Biochemist: The target is the archaeal 30S ribosomal protein S15: MHLSETDFRKESLDWVSLSTKEIEDKIIELRKAGTPPSQIGMILRDKWGIPSTKRVLNEKITEILEKHDLSPDLPEELRRLLEKARKIRKHLEEHPSDKKNRRNFQLLQSKIKRLAKYYKKKGTLDEDWSYRRYIYG

The starting binder is this minibinder: SEDERIFEEKLEKIVKILRDNGISEEDIREFIRVARERFEAGLKPARSLMQALLNLVPKIEDDEVFNEAMDVIEAN

Predicted complex (target, then binder):
């Protein structure tokens, strides 16, 4: 289309000619086709040159998947620990001097890390899966 | 069966770890009850033991105890 290599607004539009909605729809399509969430970002970069959904869409891939009910199926035992950790983190944001729950949160994070290591070894979780995205994302 | 043998062997090892590290006999009995319940419901040994161990998490404050039990679950 435009042949000149002018500023970021012109040439990036041919690759990012996809609107924010179209990029989001592509993420959804990939996920529904069975693509693991960790691979979706890689595919977006490799095939469409999209460096980061947070930069382009102001949302992480995991956030987009969550609002469309497309979050990965986590082993139930891991999911329960993650949900508990997220609740404690939110509580600590409101009550930062709660030493008991701060200790509970630290202990829970340690157990989540160990359990995630086990599932990564089994192949149930991608090697680049991070519990922090779930808890803080 | 092979799964029953593996389950019982690992259950014994984890119980010893819990007992040696001060987990009460009452909590150990509950761990055993849950592990057996899950195994009899059809879960594999590792899954059954893991679910039972995770119910005990509020009582396991020493990360090394949890990690040692997980090492038993993971072992061949």
């Amino acid at each position: 289309m435009h042949l000149s290599e002018t500023d970021f607004r012109k040439e990036s539009l041919d690759w990012v000619s996809l609107s924010t909605k179209e990029i989001e729809d592509k993420i959804i399509e990939l996920r529904k086709a069975g693509t693991p969430p960790s691979q979706i970002g890689m595919i977006l970069r490799d095939k469409w040159g999209i460096p980061s959904t947070k930069r382009v869409l102001n949302e992480k891939i995991t956030e987009i998947l969550e609002k469309h009910d497309l979050s990965p199926d986590l082993p139930e035992e891991l999911r329960r620990l993650l949900e508990k950790a997220r609740k404690i983190r939110k509580h600590l944001e409101e009550h930062p001097s709660d030493k008991k729950n701060r200790r509970n949160f630290q202990l829970l994070q340690s157990k989540i890390k160990r359990l995630a290591k086990y599932y990564k070894k089994k192949g149930t979780l991608d090697e680049d899966w991070s519990y922090r995205r779930y808890i803080y994302g | 069966s092979e799964d029953e043998r593996i389950f019982e062997e690992k259950l014994e090892k984890i119980v010893k770890i819990l007992r040696d590290n001060g987990i009460s006999e009452e909590d150990i009995r509950e761990f055993i009850r849950v592990a057996r319940e899950r195994f009899e419901a059809g879960l594999k040994p590792a899954r059954s033991l893991m679910q039972a161990l995770l119910n005990l998490v509020p009582k396991i404050e020493d990360d090394e105890v949890f990690n040692e039990a997980m090492d038993v679950i993971e072992a061949n």

Structural biologist: The structures and the effects on binding are all computed, and none has been checked by experiment.

Biochemist: What does V57→E do in the binder's third helix?

Structural biologist: V57 rests against the target's K111. The predicted effect is negative, and the variant has no reliable binding pose. Glutamate might seem a natural partner for lysine, but this spot may need nonpolar contact with the lysine's hydrocarbon stem more than an opposite charge. The starting design remains the incumbent.

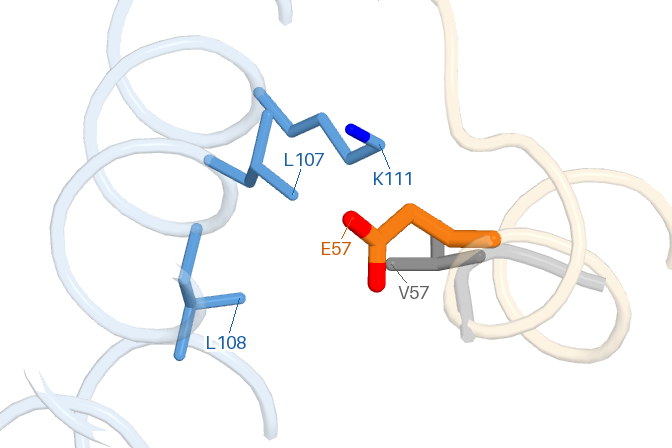
V57→E is overlaid on the earlier pose near L107, L108 and K111, with the old side chain gray, the new one orange and target residues blue. Throughout, dashed lines are the polar contacts of just the one model drawn; the text counts only contacts that most of the models share.

Biochemist: And D63→E, in the fourth helix?

Structural biologist: D63 hydrogen-bonds to the target's S110 and forms a salt bridge with K111. Lengthening it has a negative predicted effect, with no dependable placement of the binder. The charge is the same, so the extra methylene may carry the carboxylate past its partners.

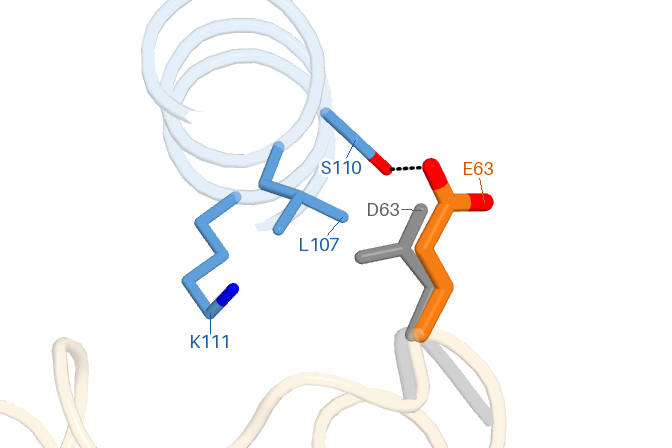
D63→E is shown with target residues L107, S110 and K111.

Biochemist: What about E8→I together with V57→Y?

Structural biologist: E8, in the first helix, has no consistent target contact, while V57 lies against K111. The predicted effect is strongly positive, and this pair becomes the incumbent. I8 also stays clear of the target, but Y57 spreads across S110, K111 and R114. The pose shifts: the binder's R47 gains a salt bridge with the target's E76, though it also nears the like-charged R80. The binder's M50 leaves Y118 and Y119, and I60 loses its backbone hydrogen bond to K111. A broad ring plausibly suits the long lysine and arginine stems, but I can't separate its contribution from that of I8.

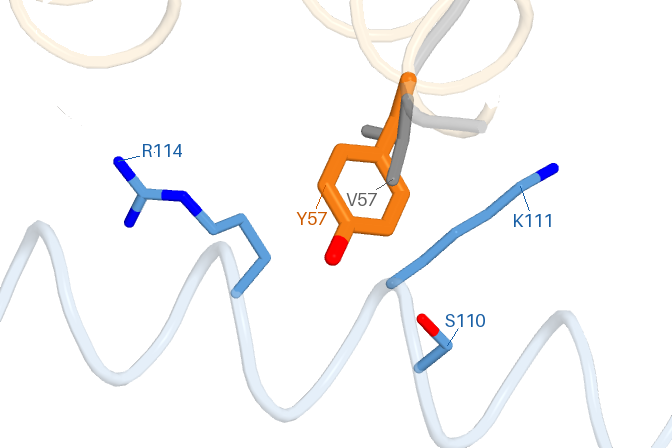
V57→Y appears with target residues S110, K111 and R114, the old binder superimposed on the new pose.

Biochemist: How do Y57→Q and F66→I fare together?

Structural biologist: Y57 covers the target's S110, K111 and R114, and F66, in the fourth helix, also leans on R114. Here the predicted effect is strongly negative, and no trustworthy pose emerges. The pair removes the aromatic faces around that arginine, a likely cause, although either mutation could be responsible.

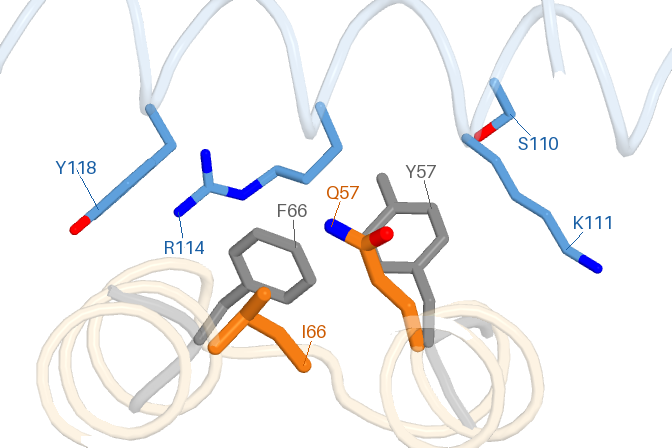
Y57→Q and F66→I are overlaid on the earlier pose beside target residues S110, K111, R114 and Y118.

Biochemist: What happens with M70→Y?

Structural biologist: M70, in the fourth helix, nestles against the target's L115 and Y118. Replacing it has a strongly negative predicted effect. The binder adopts a different pose, where Y70 touches the target's P96 and R102 and hydrogen-bonds to the P96 backbone. The rigid ring probably doesn't fit the space methionine occupies, and new contacts elsewhere don't make up for that.

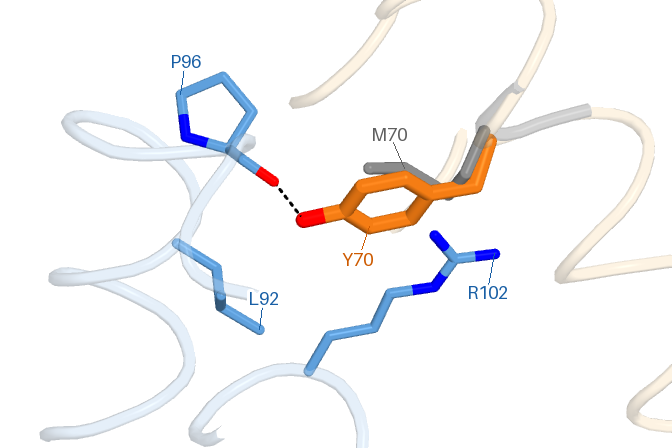
M70→Y is drawn with target residues L92, P96 and R102, the old binder superimposed on the new pose.

Biochemist: And R47→T with M50→H, both in the third helix?

Structural biologist: R47 forms salt bridges with the target's E76 and E77, close to R80, and M50 contacts E77 and L115. For this pair, the predicted effect is negative. T47 only grazes E77 and R80, while H50 keeps E77 but loses L115. The cost could come from the missing salt bridges, the missing hydrophobic contact, or both.

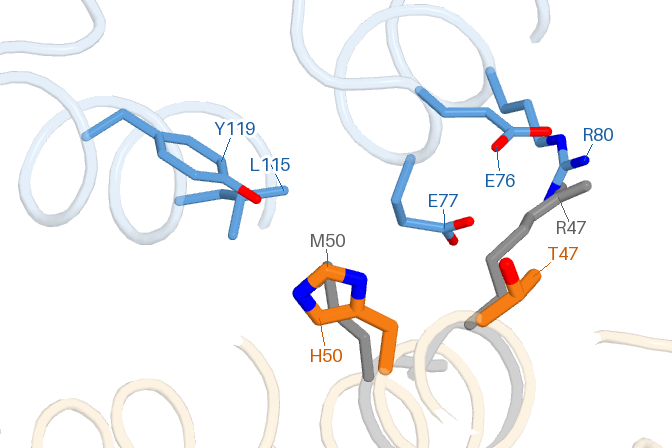
R47→T and M50→H are shown among target residues E76, E77, R80, L115 and Y119.

Biochemist: What do N55→E and N67→S do as a pair?

Structural biologist: N55, in the third helix, just brushes the target's K111, and N67, in the fourth, sits against Y118. The predicted effect is about neutral, so the incumbent stays. E55 makes a salt bridge with K111, and S67 still reaches Y118. An exposed ion pair may earn little because water already solvates both charges well.

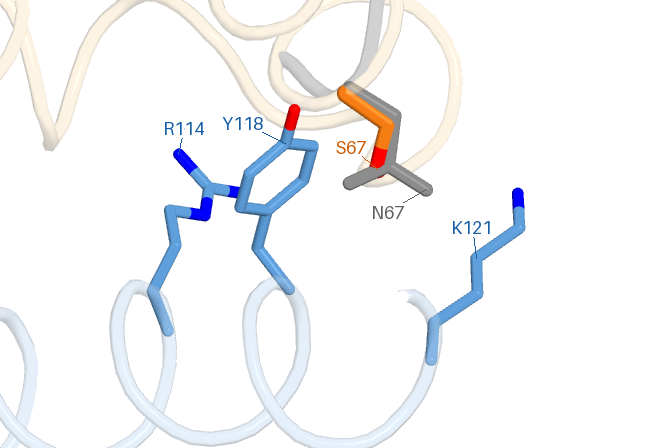
N67→S is shown with target residues R114, Y118 and K121.

Biochemist: How about M70→L?

Structural biologist: That replaces the methionine lying against the target's L115 and Y118. Its predicted effect is strongly negative, and the binder finds no convincing pose. Leucine is hydrophobic too, so shape is the likelier issue. Taken with tyrosine, this suggests the site needs a slender, flexible chain and accommodates neither a branch nor a ring.

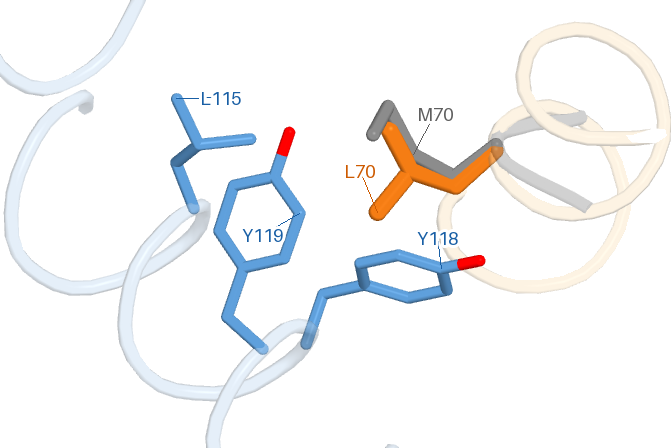
M70→L is overlaid on the earlier pose near target residues L115, Y118 and Y119.

Biochemist: What comes of F66→D with N67→I?

Structural biologist: F66 leans on the target's R114, and N67 on Y118. The predicted effect comes out negative. D66 forms a salt bridge with R114, and I67 touches Y118 and K121. The binder's L54 gains contact with R114, including a backbone hydrogen bond, and its E74 rests against Y119. However, Y57 loses K111, and D63 loses the salt bridge it has with R114 in the incumbent. D66 may simply displace an existing partner of the arginine while giving up the ring, though I67 could share the blame.

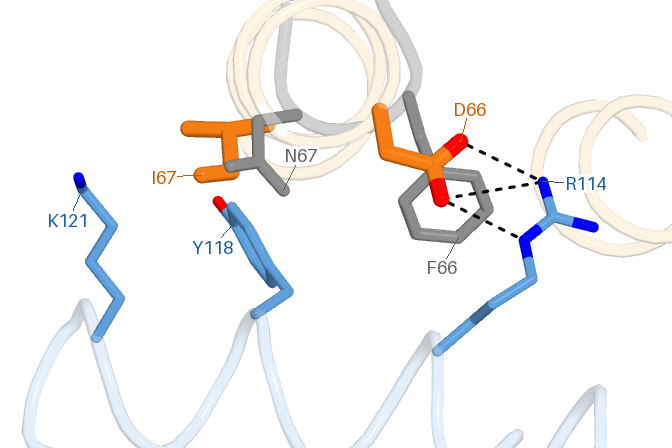
F66→D and N67→I appear with target residues R114, Y118 and K121.

Biochemist: And R47→N with Q51→D?

Structural biologist: R47 pairs with the target's E76 and E77, while Q51, a helical turn along, hydrogen-bonds to E77. The predicted effect is roughly nil, and neither mutation is kept. N47 hydrogen-bonds to E76, and D51 puts a negative charge near E77. The binder's E74 gains contact with Y119, while Y57 loses S110 and K111. These contacts don't readily explain the tie, but the salt bridges of R47 appear dispensable, at least in this combination.

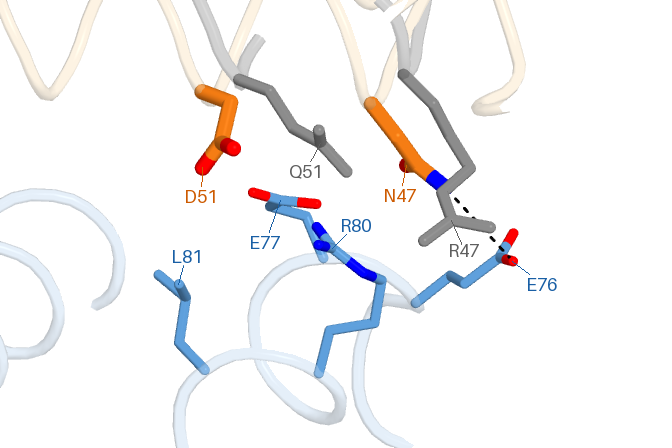
R47→N and Q51→D are drawn with target residues E76, E77, R80 and L81.

Biochemist: What about Y57→R together with F66→L?

Structural biologist: Both original rings contact the target's R114, and Y57 also covers S110 and K111. The pair has a strongly negative predicted effect, leaving no credible pose. Arginine would bring positive charge to an already positive patch, and leucine lacks phenylalanine's flat face. Either could explain the loss.

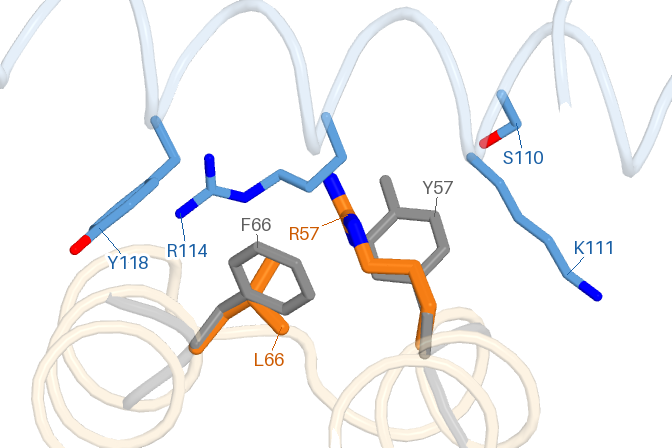
Y57→R and F66→L are overlaid on the earlier pose with target residues S110, K111, R114 and Y118.

Biochemist: And F66→Y alone?

Structural biologist: This adds a hydroxyl to the ring that lies against the target's R114. The predicted effect is strongly negative, with the binder's placement left uncertain. Being aromatic is apparently not enough. The ring's tip may sit where a hydroxyl has no room or no partner, though there is no reliable structure to confirm that.

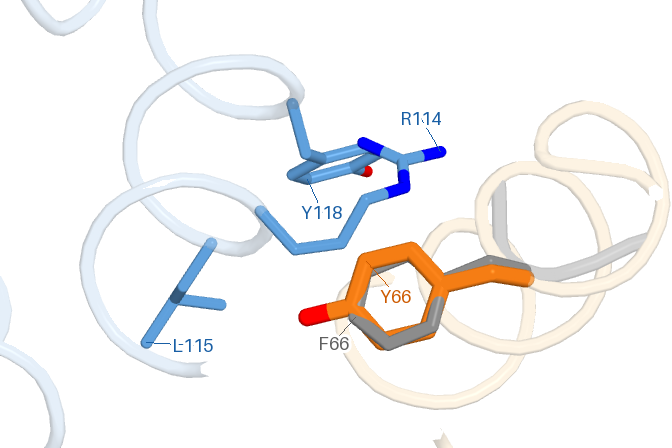
F66→Y is overlaid on the earlier pose beside target residues R114, L115 and Y118.

Biochemist: What does Y57→H do?

Structural biologist: Y57 lies across the target's S110, K111 and R114. The predicted effect is positive, making this the incumbent, with I8 carried along. H57 keeps those contacts and adds hydrogen bonds to S110 and R114, as well as a backbone hydrogen bond to R114. The binder's L54 gains contact with L115 and its D63 with K117, while its E74 loses a hydrogen bond to Y119. Imidazole probably suits this patch because it combines a flat face with nitrogens that can hydrogen-bond at close range.

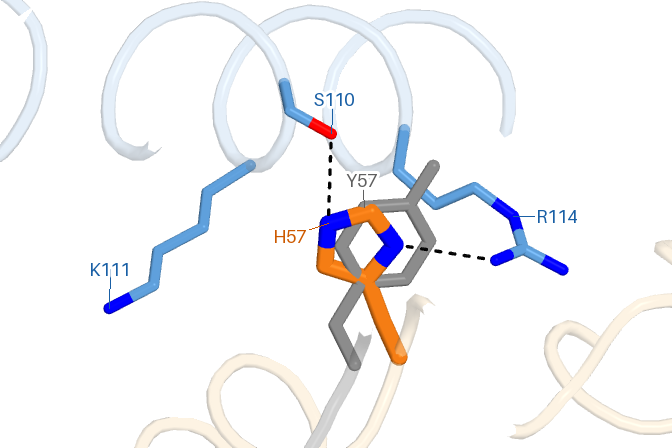
Y57→H is shown with target residues S110, K111 and R114.

Biochemist: How does the neighboring P58→D fare?

Structural biologist: P58, in the third helix, makes no lasting contact with the target. The predicted effect is essentially neutral, and the incumbent stands. D58 finds no regular partner either, which probably explains why the change matters so little.

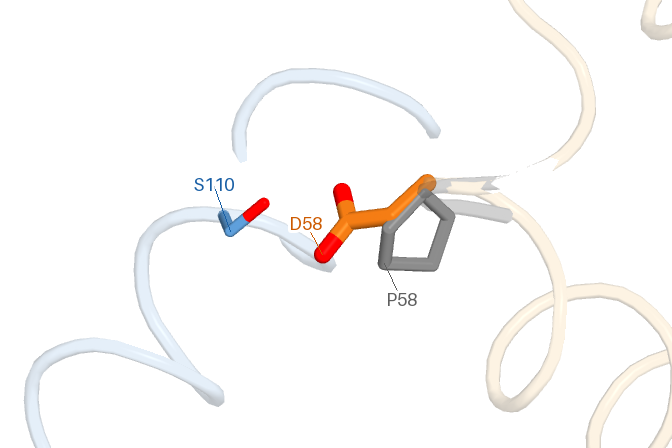
P58→D appears near the target's S110.

Biochemist: And N55→D?

Structural biologist: N55 has only a glancing contact with the target's K111. There is no appreciable predicted effect, so asparagine stays. D55 forms a salt bridge with K111, as glutamate does here, again without an overall gain. That fits a peripheral position where an ion pair only repays the cost of shedding water.

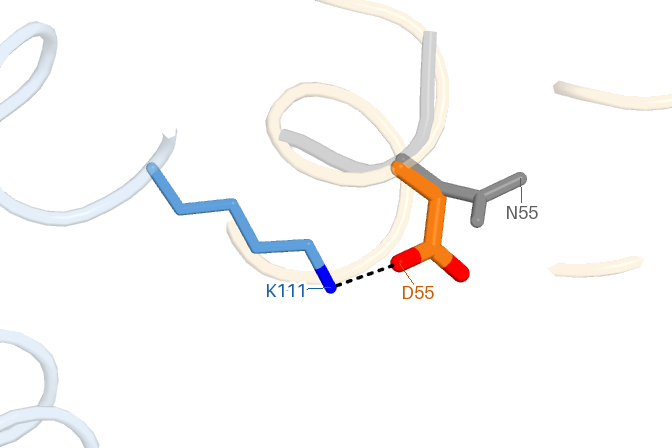
N55→D is drawn with the target's K111.

Biochemist: What about E12→I with E61→P?

Structural biologist: E12, in the first helix, has no steady partner on the target, and E61, in the loop between the third and fourth helices, only skims R114. Together the mutations have a strongly negative predicted effect. Neither new residue holds a target contact, so the interface offers little explanation. A disturbance of the binder's own fold is possible.

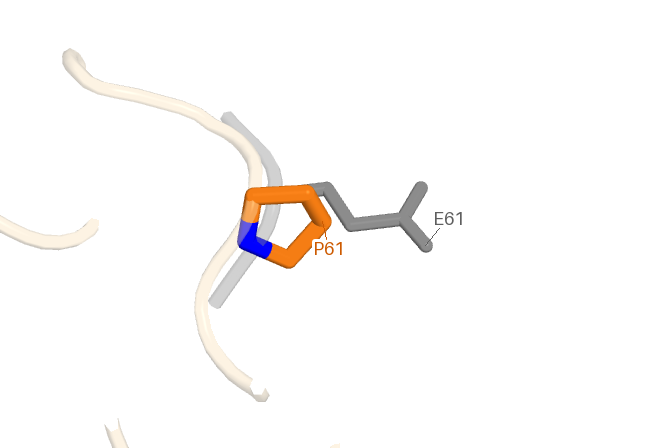
E61→P is shown with the old binder superimposed on the new pose and no target residue close enough to draw.

Biochemist: And E61→P by itself?

Structural biologist: It replaces the same loop glutamate at the fringe of the target's R114. The predicted effect is close to neutral, and the incumbent is unchanged. P61 still grazes R114, although the binder's R47 loses its salt bridge with E77. The loop seems to tolerate proline, which points to E12→I, alone or in combination, as the trouble in the previous round.

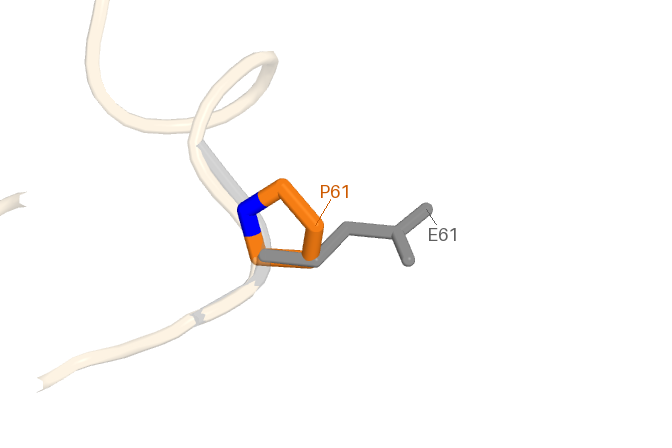
E61→P is shown with no target residue near enough to draw.

Biochemist: Which design comes out best overall?

Structural biologist: The one carrying E8→I and V57→H, the latter reached by way of tyrosine. Its modeled interface is confident, and the predicted effect relative to the start is strongly positive.

Its sequence is: SEDERIFIEKLEKIVKILRDNGISEEDIREFIRVARERFEAGLKPARSLMQALLNLHPKIEDDEVFNEAMDVIEAN

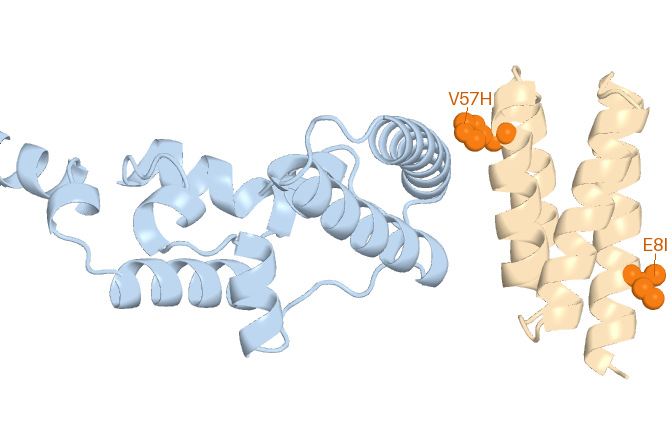
The final complex has the target in pale blue, the binder in pale orange and the side chains that differ from the start as orange spheres.

Biochemist: So what does this target want from a binder?

Structural biologist: The predictions favor close, well-shaped contact with the target's helical stretch from S110 to Y118, especially around R114. At binder position 57 they favor a ring, with histidine ahead of tyrosine, probably for its hydrogen bonds. They favor phenylalanine at 66 against R114, and flexible methionine at 70 against L115 and Y118. Aspartate at 63 is preferred to glutamate in the starting pose, and in the final model it pairs with R114 and K117.

The binder's M50 and L54 add hydrophobic contact with L115, and its D71 and E74 meet Y118, though none is examined alone. Its R47 and Q51 face the target's acidic E76 and E77 but seem more replaceable, and positions 55, 58 and 61 tolerate the substitutions tried.

The predictions argue against a branched or aromatic residue at 70, a hydroxyl on the ring at 66, and giving up the rings at 57 and 66 together. They also caution against changing E12, despite its lack of target contacts. Although this target surface is rich in lysine and arginine, none of the variants that add an acid improves predicted binding, so the fit of each side chain appears to matter more than extra salt bridges.